Interviewer: The target is a bacterial resolvase-like protein.

Its sequence is: MTGLKIGYARVSTTGQDLTAQREGLIAFGVHPDEVYVDHGLTGTNRTRPGLREALAAVRSGDTLVVTKLDRLARSLPDARNIADELTTKGVTLSIGGS

The starting minibinder is: SEFEELVKLAEEAIKAFEEKYKKGMSVDEAIKDLVKRVKKVVRKLKSKQEAKLFIFMVFEGVKDYLKENNLSRYEDILLKDLEEIFREAEKELQ

Here is the predicted structure of the unmutated complex.
Amino acid sequence: MTGLKIGYARVSTTGQDLTAQREGLIAFGVHPDEVYVDHGLTGTNRTRPGLREALAAVRSGDTLVVTKLDRLARSLPDARNIADELTTKGVTLSIGGS
Amino acid sequence: SEFEELVKLAEEAIKAFEEKYKKGMSVDEAIKDLVKRVKKVVRKLKSKQEAKLFIFMVFEGVKDYLKENNLSRYEDILLKDLEEIFREAEKELQ
């Protein structure tokens, strides 16, 4: 069985941005029920429940599809942690959508 | 993975900058050396998003090091040089 595509988007507070990123992920083959979202508000909240849910959903052989690679990590240590988790889980990262 | 490799390359560039400064290279010369190293990596990247993330990680790591060593006055020069690398790369990347 081939792996699934799990989508992750970090969106602004506008509904137009959410719709655009969601549609981009779906066009890449992500099922609508497998799109996870965090809002990139001006706040200082460093928890990213959408990313955590996406990382919890992926299994070995799956692909994590992100709309904006440069919005995936907030710092170098954060990027290292995400990279380590994806490698440990055997999950491929793909850039999808616009 | 390609994402892990990008992170590794950024870590290596930052470490090289730190080591050269620790060995007595002036901060101006260390920034010039860093710029050359960053250009080499960016030429090999596949996309604008990869270049943007790589440059962001390098900038953040070197900026933090500059602050720790009371060299914050060089942050603007660092930013300007790294942004120029990204602008040049944008012309050739998707």
């Amino acid at each position: 069985m081939t792996g699934l595509k799990i989508g992750y988007a970090r969106v602004s507070t506008t509904g137009q941005d959410l719709t655009a990123q969601r549609e981009g992920l779906i066009a890449f083959g992500v099922h609508p029920d497998e799109v996870y979202v965090d809002h990139g508000l001006t706040g200082t909240n460093r928890t990213r429940p959408g990313l955590r849910e996406a990382l919890a959903a992926v299994r070995s052989g799956d692909t994590l599809v992100v709309t904006k690679l440069d919005r995936l990590a907030r710092s170098l240590p954060d990027a290292r942690n995400i990279a380590d988790e994806l490698t440990t889980k055997g999950v491929t990262l793909s850039i999808g959508g616009s | 993975s390609e994402f892990e490799e990008l992170v590794k390359l950024a870590e290596e560039a930052i470490k090289a900058f730190e080591e050269k400064y620790k060995k007595g290279m002036s901060v101006d010369e260390a920034i010039k050396d860093l710029v050359k190293r960053v250009k080499k990596v960016v030429r090999k990247l596949k996309s604008k998003q990869e270049a943007k993330l790589f440059i962001f990680m390098v900038f953040e790591g070197v900026k933090d090091y500059l602050k720790e060593n009371n060299l914050s006055r060089y942050e603007d020069i660092l930013l300007k040089d790294l942004e120029e690398i990204f602008r040049e790369a944008e012309k050739e990347l998707q």

Designer: All the structures and binding changes we discuss are computed predictions, not laboratory measurements.

Interviewer: How would changing the binder's glutamate 4 to leucine and glutamate 60 to leucine affect the interaction with the target?

Designer: It would strengthen it greatly, by prediction, so this mutant becomes the incumbent, the design we build on. In helix 1, Glu4 forms a salt bridge with target Arg80 but sits near the negative target Asp84. Leu4 gives up both charge interactions and lies against target Arg80, Ala83 and Thr87. In helix 3, Glu60 has no lasting partner, whereas Leu60 meets target Ser75.

Elsewhere, binder Ser1 gains a hydrogen bond to target Thr87, binder Lys8 comes alongside target Arg80, and binder Phe3 loses some packing. Better nonpolar contact and less repulsion from Asp84 may explain the gain, though neither replacement can be credited alone.

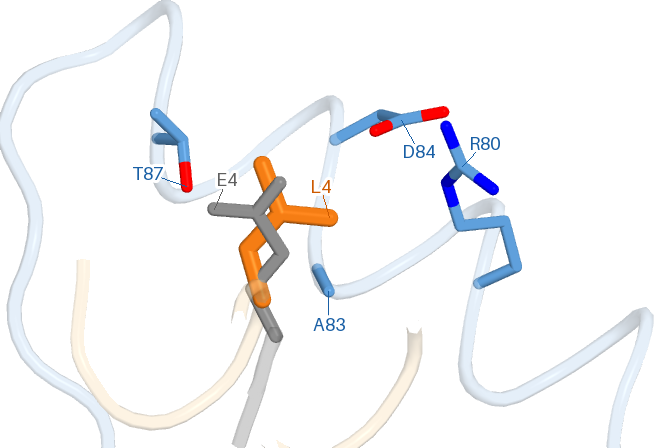
Glutamate 4 to leucine, with the old side chain gray, the new one orange, and target Arg80, Ala83, Asp84 and Thr87 blue. In every panel, a dashed line is a polar contact in that particular model; only those that persist from model to model count as bonds in the text.

Interviewer: Does glutamate 11 to aspartate compromise binding relative to the incumbent?

Designer: Yes, predicted binding suffers badly. Glu11, in helix 1, rests against target Leu76 and Arg80 and forms a salt bridge with that arginine. With Asp11, the binder cannot be placed reliably. Aspartate keeps the charge but is a methylene shorter, which suggests that reach matters here.

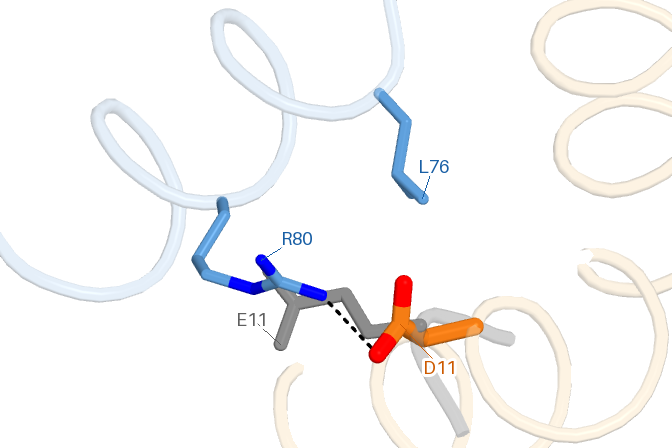
Glutamate 11 to aspartate, beside target Leu76 and Arg80.

Interviewer: Take valine 7 to threonine with glutamate 11 to threonine. Does that mutant retain, exceed or fall short of the incumbent's binding?

Designer: It is predicted to fall far short. Val7, in helix 1, sits against target Ala79 and Arg80. Threonine has a similar shape but brings a hydroxyl into that contact, while Thr11 lacks the charge for the salt bridge. No dependable binding arrangement emerges, and either replacement could be responsible.

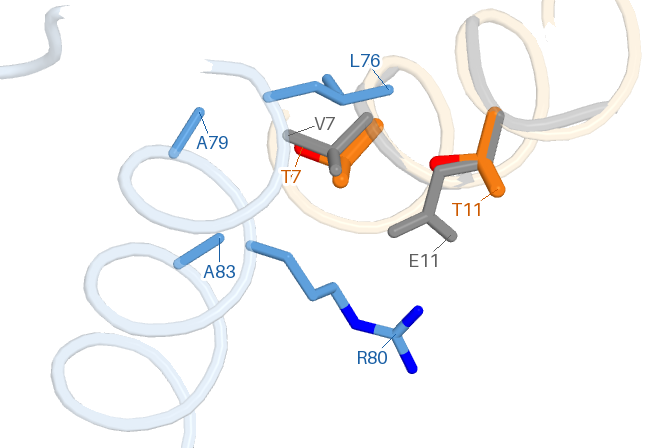
Valine 7 to threonine and glutamate 11 to threonine, overlaid on the earlier design's pose, with target Leu76, Ala79, Arg80 and Ala83.

Interviewer: How would alanine 10 to valine change the interaction?

Designer: It would weaken it, according to the prediction. Ala10, in helix 1, only grazes target Leu76, and valine makes fuller contact. However, binder Val7 loses target Ala79, binder Phe56 loses target Asp70, and binder Met57 loses target Leu76. The extra bulk may disturb the surrounding fit.

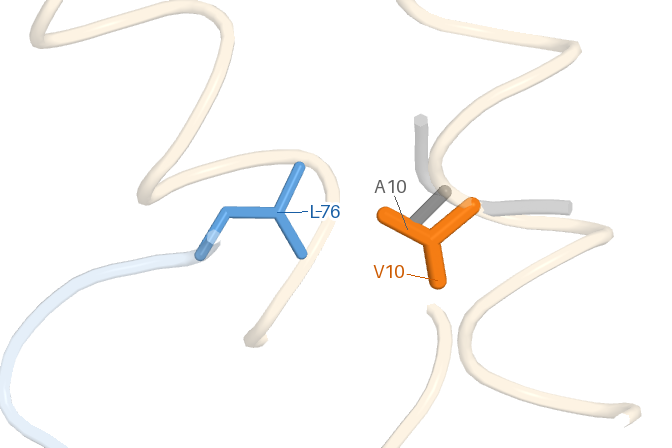
Alanine 10 to valine, next to target Leu76.

Interviewer: Does leucine 4 to histidine compromise binding?

Designer: Yes, the predicted loss is large. Leu4 fits against target Arg80, Ala83 and Thr87, while the histidine mutant has no trustworthy placement. A flat, polar ring probably suits the methyl groups and arginine stem of this patch less well than leucine does.

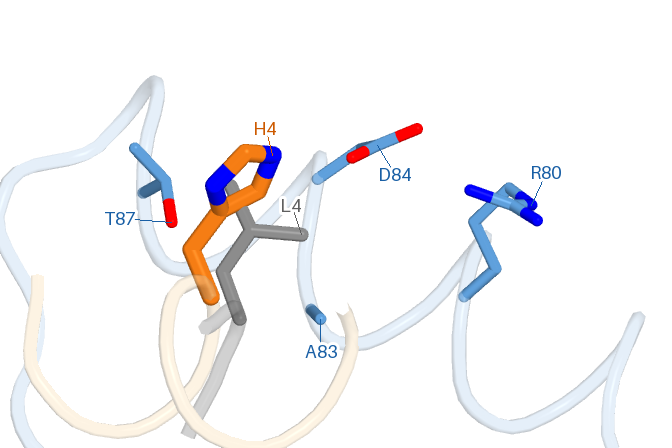
Leucine 4 to histidine, with target Arg80, Ala83, Asp84 and Thr87.

Interviewer: With isoleucine 14 to valine, does binding match, exceed or fall short of the incumbent's?

Designer: It exceeds it in the prediction, and Val14 is carried forward. Both side chains touch target Leu76 from helix 1. Valine keeps the branched, nonpolar character with one carbon fewer and may fit more easily, but the contacts themselves do not explain the gain.

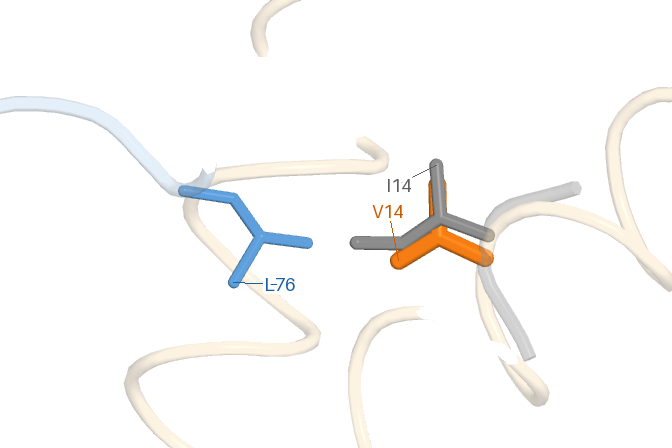
Isoleucine 14 to valine, beside target Leu76.

Interviewer: What would aspartate 64 to isoleucine do to the interaction?

Designer: It is expected to weaken it sharply. Asp64, in helix 3, hardly reaches target Ser75. Ile64 settles against that serine, and binder Ala10 gains contact with target Leu76. But hydrogen bonds disappear between binder Ser1 and target Thr87, and between binder Gln49 and target Ser98. The new packing may come at the expense of the fit farther away.

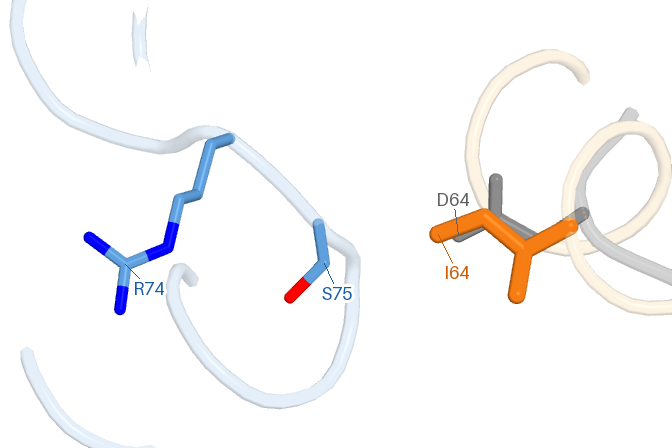
Aspartate 64 to isoleucine, with target Arg74 and Ser75.

Interviewer: Does leucine 4 to tyrosine, together with leucine 60 to valine, compromise binding?

Designer: Yes, modelled binding is weaker. Tyr4 keeps leucine's contacts with target Arg80 and Ala83 but misses Thr87, while Val60 still meets target Ser75. Binder Ser1 also loses its hydrogen bond to Thr87, and binder Lys8 parts from Arg80. The losses cluster around position 4, hinting that the large ring fits poorly, though this pairing cannot separate the replacements.

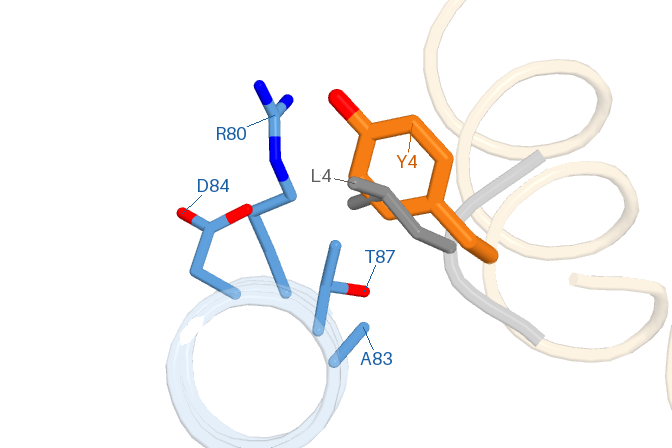
Leucine 4 to tyrosine, with target Arg80, Ala83, Asp84 and Thr87.

Interviewer: Consider glutamate 50 to phenylalanine plus leucine 60 to isoleucine. Does the mutant retain, exceed or fall short of the incumbent's binding?

Designer: It retains about the same predicted binding, so the incumbent stays. Position 50, in helix 3, makes no persistent target contact with either side chain, and Ile60 touches target Ser75 as leucine does. Binder Gln49 loses its hydrogen bond and packing with target Ser98, at no apparent net cost.

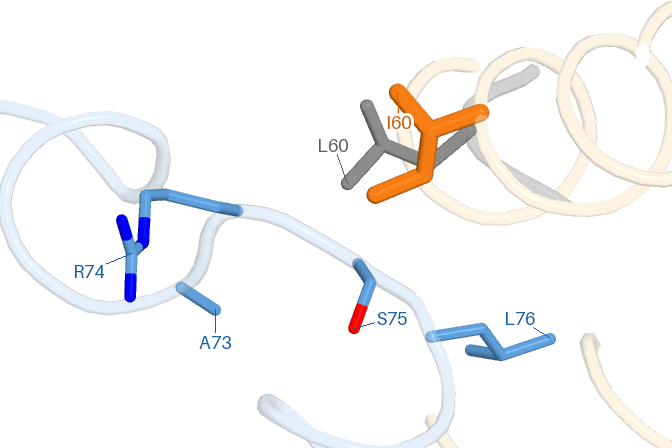
Leucine 60 to isoleucine, with target Ala73, Arg74, Ser75 and Leu76.

Interviewer: How would glutamate 11 to aspartate change the interaction now that Val14 is present?

Designer: It would weaken predicted binding again, though less drastically. This time Asp11 holds the salt bridge to target Arg80, but lacks glutamate's packing against that residue and target Leu76. Binder Leu4 and Lys8 lose touch with Arg80 too. Charge alone appears insufficient, and the longer side chain probably contributes through packing as well.

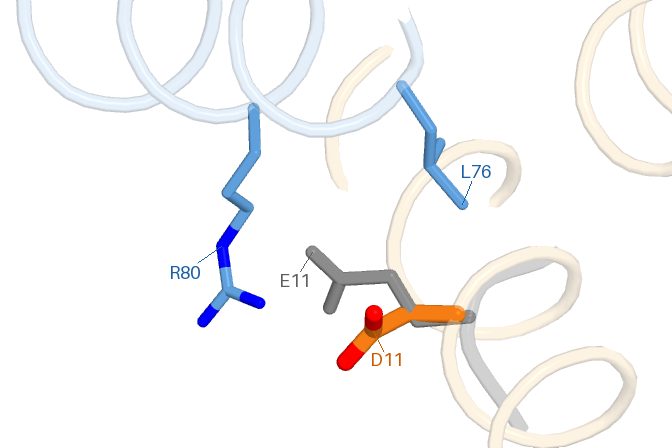
Glutamate 11 to aspartate, with target Leu76 and Arg80.

Interviewer: Does leucine 53 to aspartate compromise binding relative to the incumbent?

Designer: No, it is a large predicted improvement, and Asp53 joins the incumbent. From helix 3, both leucine and aspartate lie against target Leu69 and Ile95. Binder Phe3 and Gln49 now also reach Ile95, while Gln49 gives up its hydrogen bond to target Ser98.

A carboxylate beside nonpolar residues would usually be costly, and no salt bridge appears to offset that. The smaller side chain may let its neighbours close in on Ile95, but the contacts do not show why an acid would be favored.

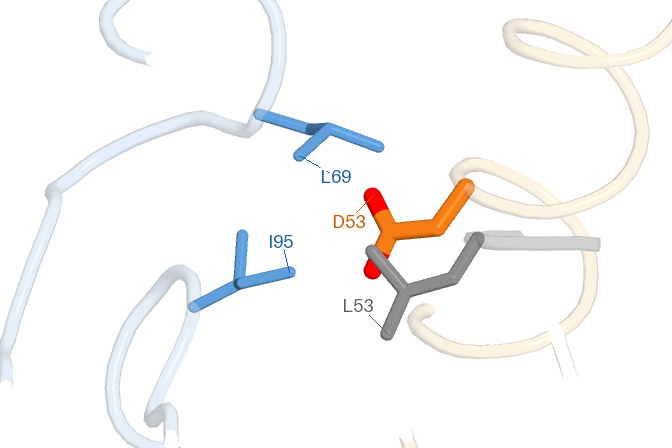
Leucine 53 to aspartate, beside target Leu69 and Ile95.

Interviewer: With glutamate 11 to phenylalanine and aspartate 53 to glutamine, does binding match, exceed or fall short of the incumbent's?

Designer: It falls short in the prediction. Phe11 covers target Leu76, Pro77 and Arg80 but cannot form the salt bridge. Gln53 keeps aspartate's contacts with target Leu69 and Ile95. Binder Ala10 gains Leu76, yet binder Leu4 loses Arg80 and binder Gln49 loses Ile95. The missing charge pair, a looser fit around Ile95, or both could account for it.

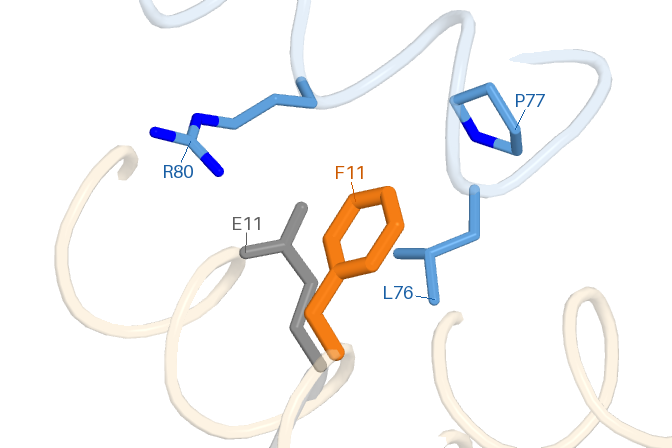
Glutamate 11 to phenylalanine, with target Leu76, Pro77 and Arg80.

Interviewer: How would alanine 10 to tryptophan change the interaction?

Designer: It would weaken it severely, as modelled. Alanine just brushes target Leu76, and with tryptophan the binder's position becomes uncertain. Taken with the valine result, this suggests there is little spare room at position 10.

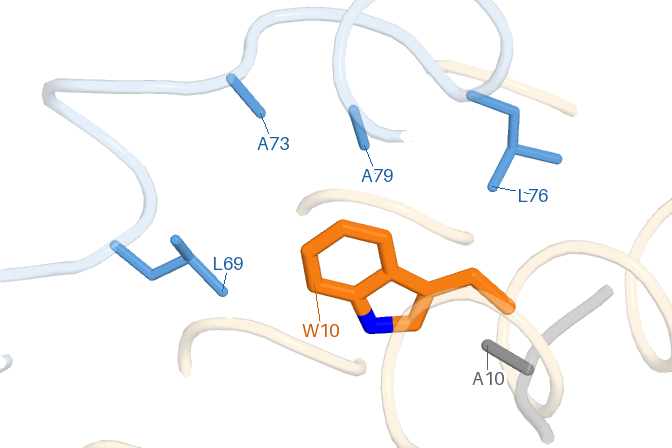
Alanine 10 to tryptophan, with target Leu69, Ala73, Leu76 and Ala79.

Interviewer: Does phenylalanine 3 to tyrosine, combined with glutamate 11 to proline, compromise binding?

Designer: Yes, predicted binding is far weaker, and the binder docks differently. Phe3, early in helix 1, nestles among target Leu69, Ala83, Leu93 and Ile95. Tyr3 instead touches target Lys68 and hydrogen bonds to the backbone of Leu69, while Pro11 keeps none of glutamate's contacts. The hydroxyl may be unwelcome in that nonpolar patch, and proline may distort the helix, but their shares are unresolved.

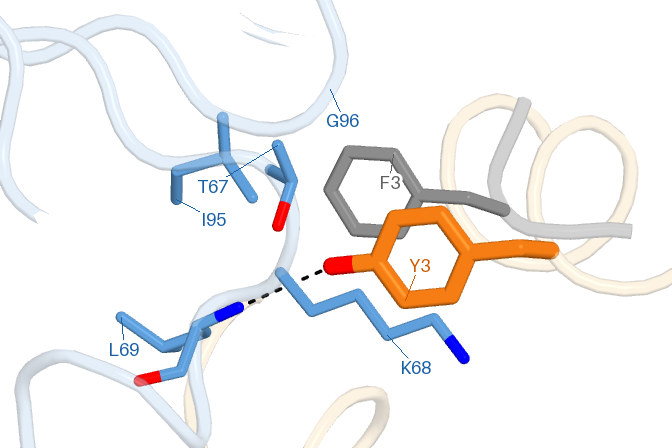
Phenylalanine 3 to tyrosine, with the old binder overlaid on the new pose near target Thr67, Lys68, Leu69, Ile95 and Gly96.

Interviewer: Does the lysine 8 to glutamine mutant retain, exceed or fall short of the incumbent's binding?

Designer: It is predicted to retain it, and the incumbent keeps lysine. Lys8, in helix 1, leans on target Arg80 despite their shared positive charge. Glutamine removes the repulsion but also most of the contact, so the effects may cancel, or both may be small.

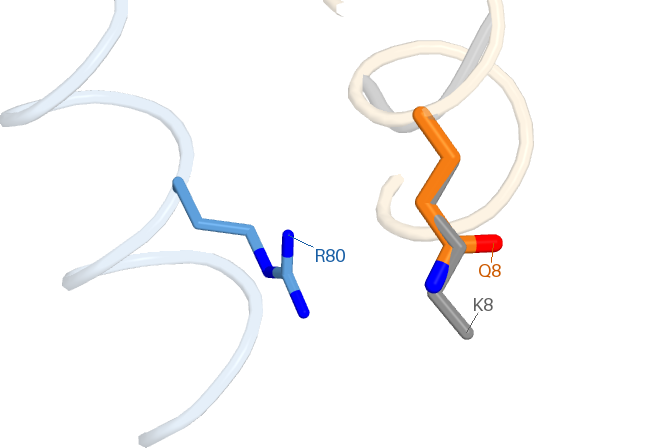
Lysine 8 to glutamine, next to target Arg80.

Interviewer: What would phenylalanine 3 to leucine and phenylalanine 56 to histidine do to the interaction?

Designer: They are expected to weaken it greatly. Leu3 keeps target Ala83 and Leu93 but no longer reaches Leu69 or Ile95. In helix 3, Phe56 lies against target Leu69 and Asp70, whereas His56 keeps only Leu69. Reduced coverage of this largely nonpolar surface is a plausible cause, although neither replacement is isolated.

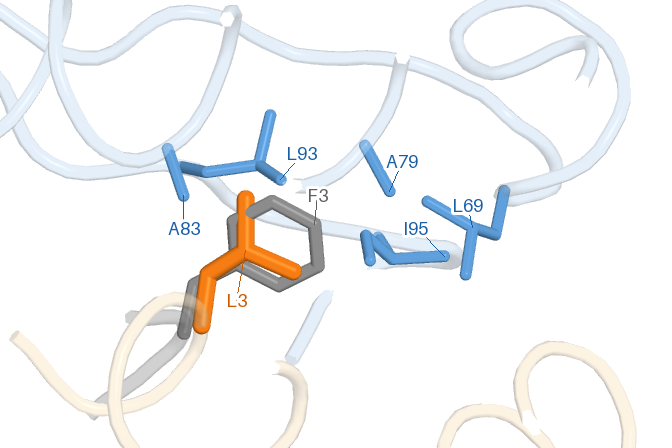
Phenylalanine 3 to leucine, with target Leu69, Ala79, Ala83, Leu93 and Ile95.

Interviewer: Does leucine 60 to valine on its own compromise binding?

Designer: No, it roughly matches the incumbent in the prediction, and Leu60 stays. Either side chain reaches target Ser75. This points to Tyr4 as the likelier problem in the earlier pairing, although that mutant did not yet carry Asp53.

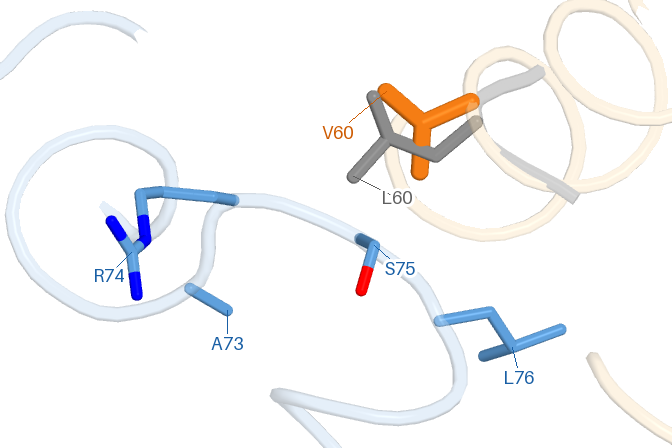
Leucine 60 to valine, with target Ala73, Arg74, Ser75 and Leu76.

Interviewer: Which design comes out best overall?

Designer: The one carrying glutamate 4 to leucine, isoleucine 14 to valine, leucine 53 to aspartate and glutamate 60 to leucine. Its predicted binding is far better than the starting design's, and its interface is modelled with confidence.

Its sequence is: SEFLELVKLAEEAVKAFEEKYKKGMSVDEAIKDLVKRVKKVVRKLKSKQEAKDFIFMVFLGVKDYLKENNLSRYEDILLKDLEEIFREAEKELQ

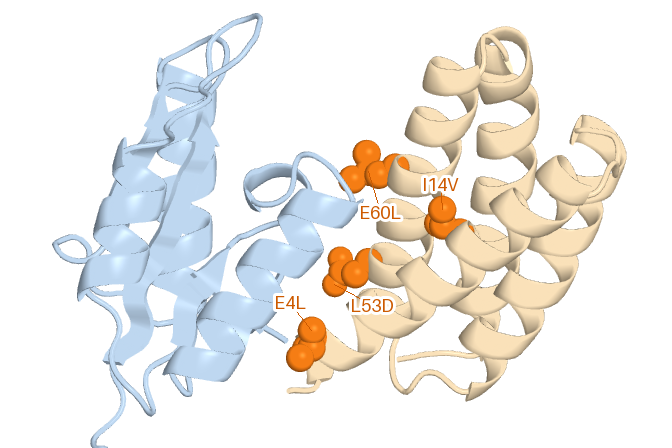
The whole final complex, with the target pale blue, the binder pale orange, and side chains that differ from the start as orange spheres.

Interviewer: What does this target want from a binder?

Designer: The predictions favor a mostly nonpolar face built from helices 1 and 3, with a well-placed salt bridge. On helix 1, that means Phe3 against target Leu69, Ala83, Leu93 and Ile95, and aliphatic Leu4 and Val7 along the target helix from Ala79 to Thr87. Binder Glu11 offers both the charge and the length to engage target Arg80 and Leu76. Near that leucine, smaller binder residues do better: alanine at 10 and valine at 14.

On helix 3, aspartate is favored over leucine at 53, for reasons that remain uncertain. Binder Phe56 and Met57 cover target Leu69, though their individual worth is untested. Position 60 accepts leucine, isoleucine or valine beside target Ser75, and binder positions 8 and 50 show some tolerance.

The predictions argue against added bulk at 10, histidine or probably tyrosine at 4, a shorter acid at 11, and isoleucine at 64. Mutants that replace Phe3 or remove the charge at 11 also fare poorly, always alongside another replacement. Above all, they favor keeping the whole interface fitted together, since a new local contact can come with losses elsewhere.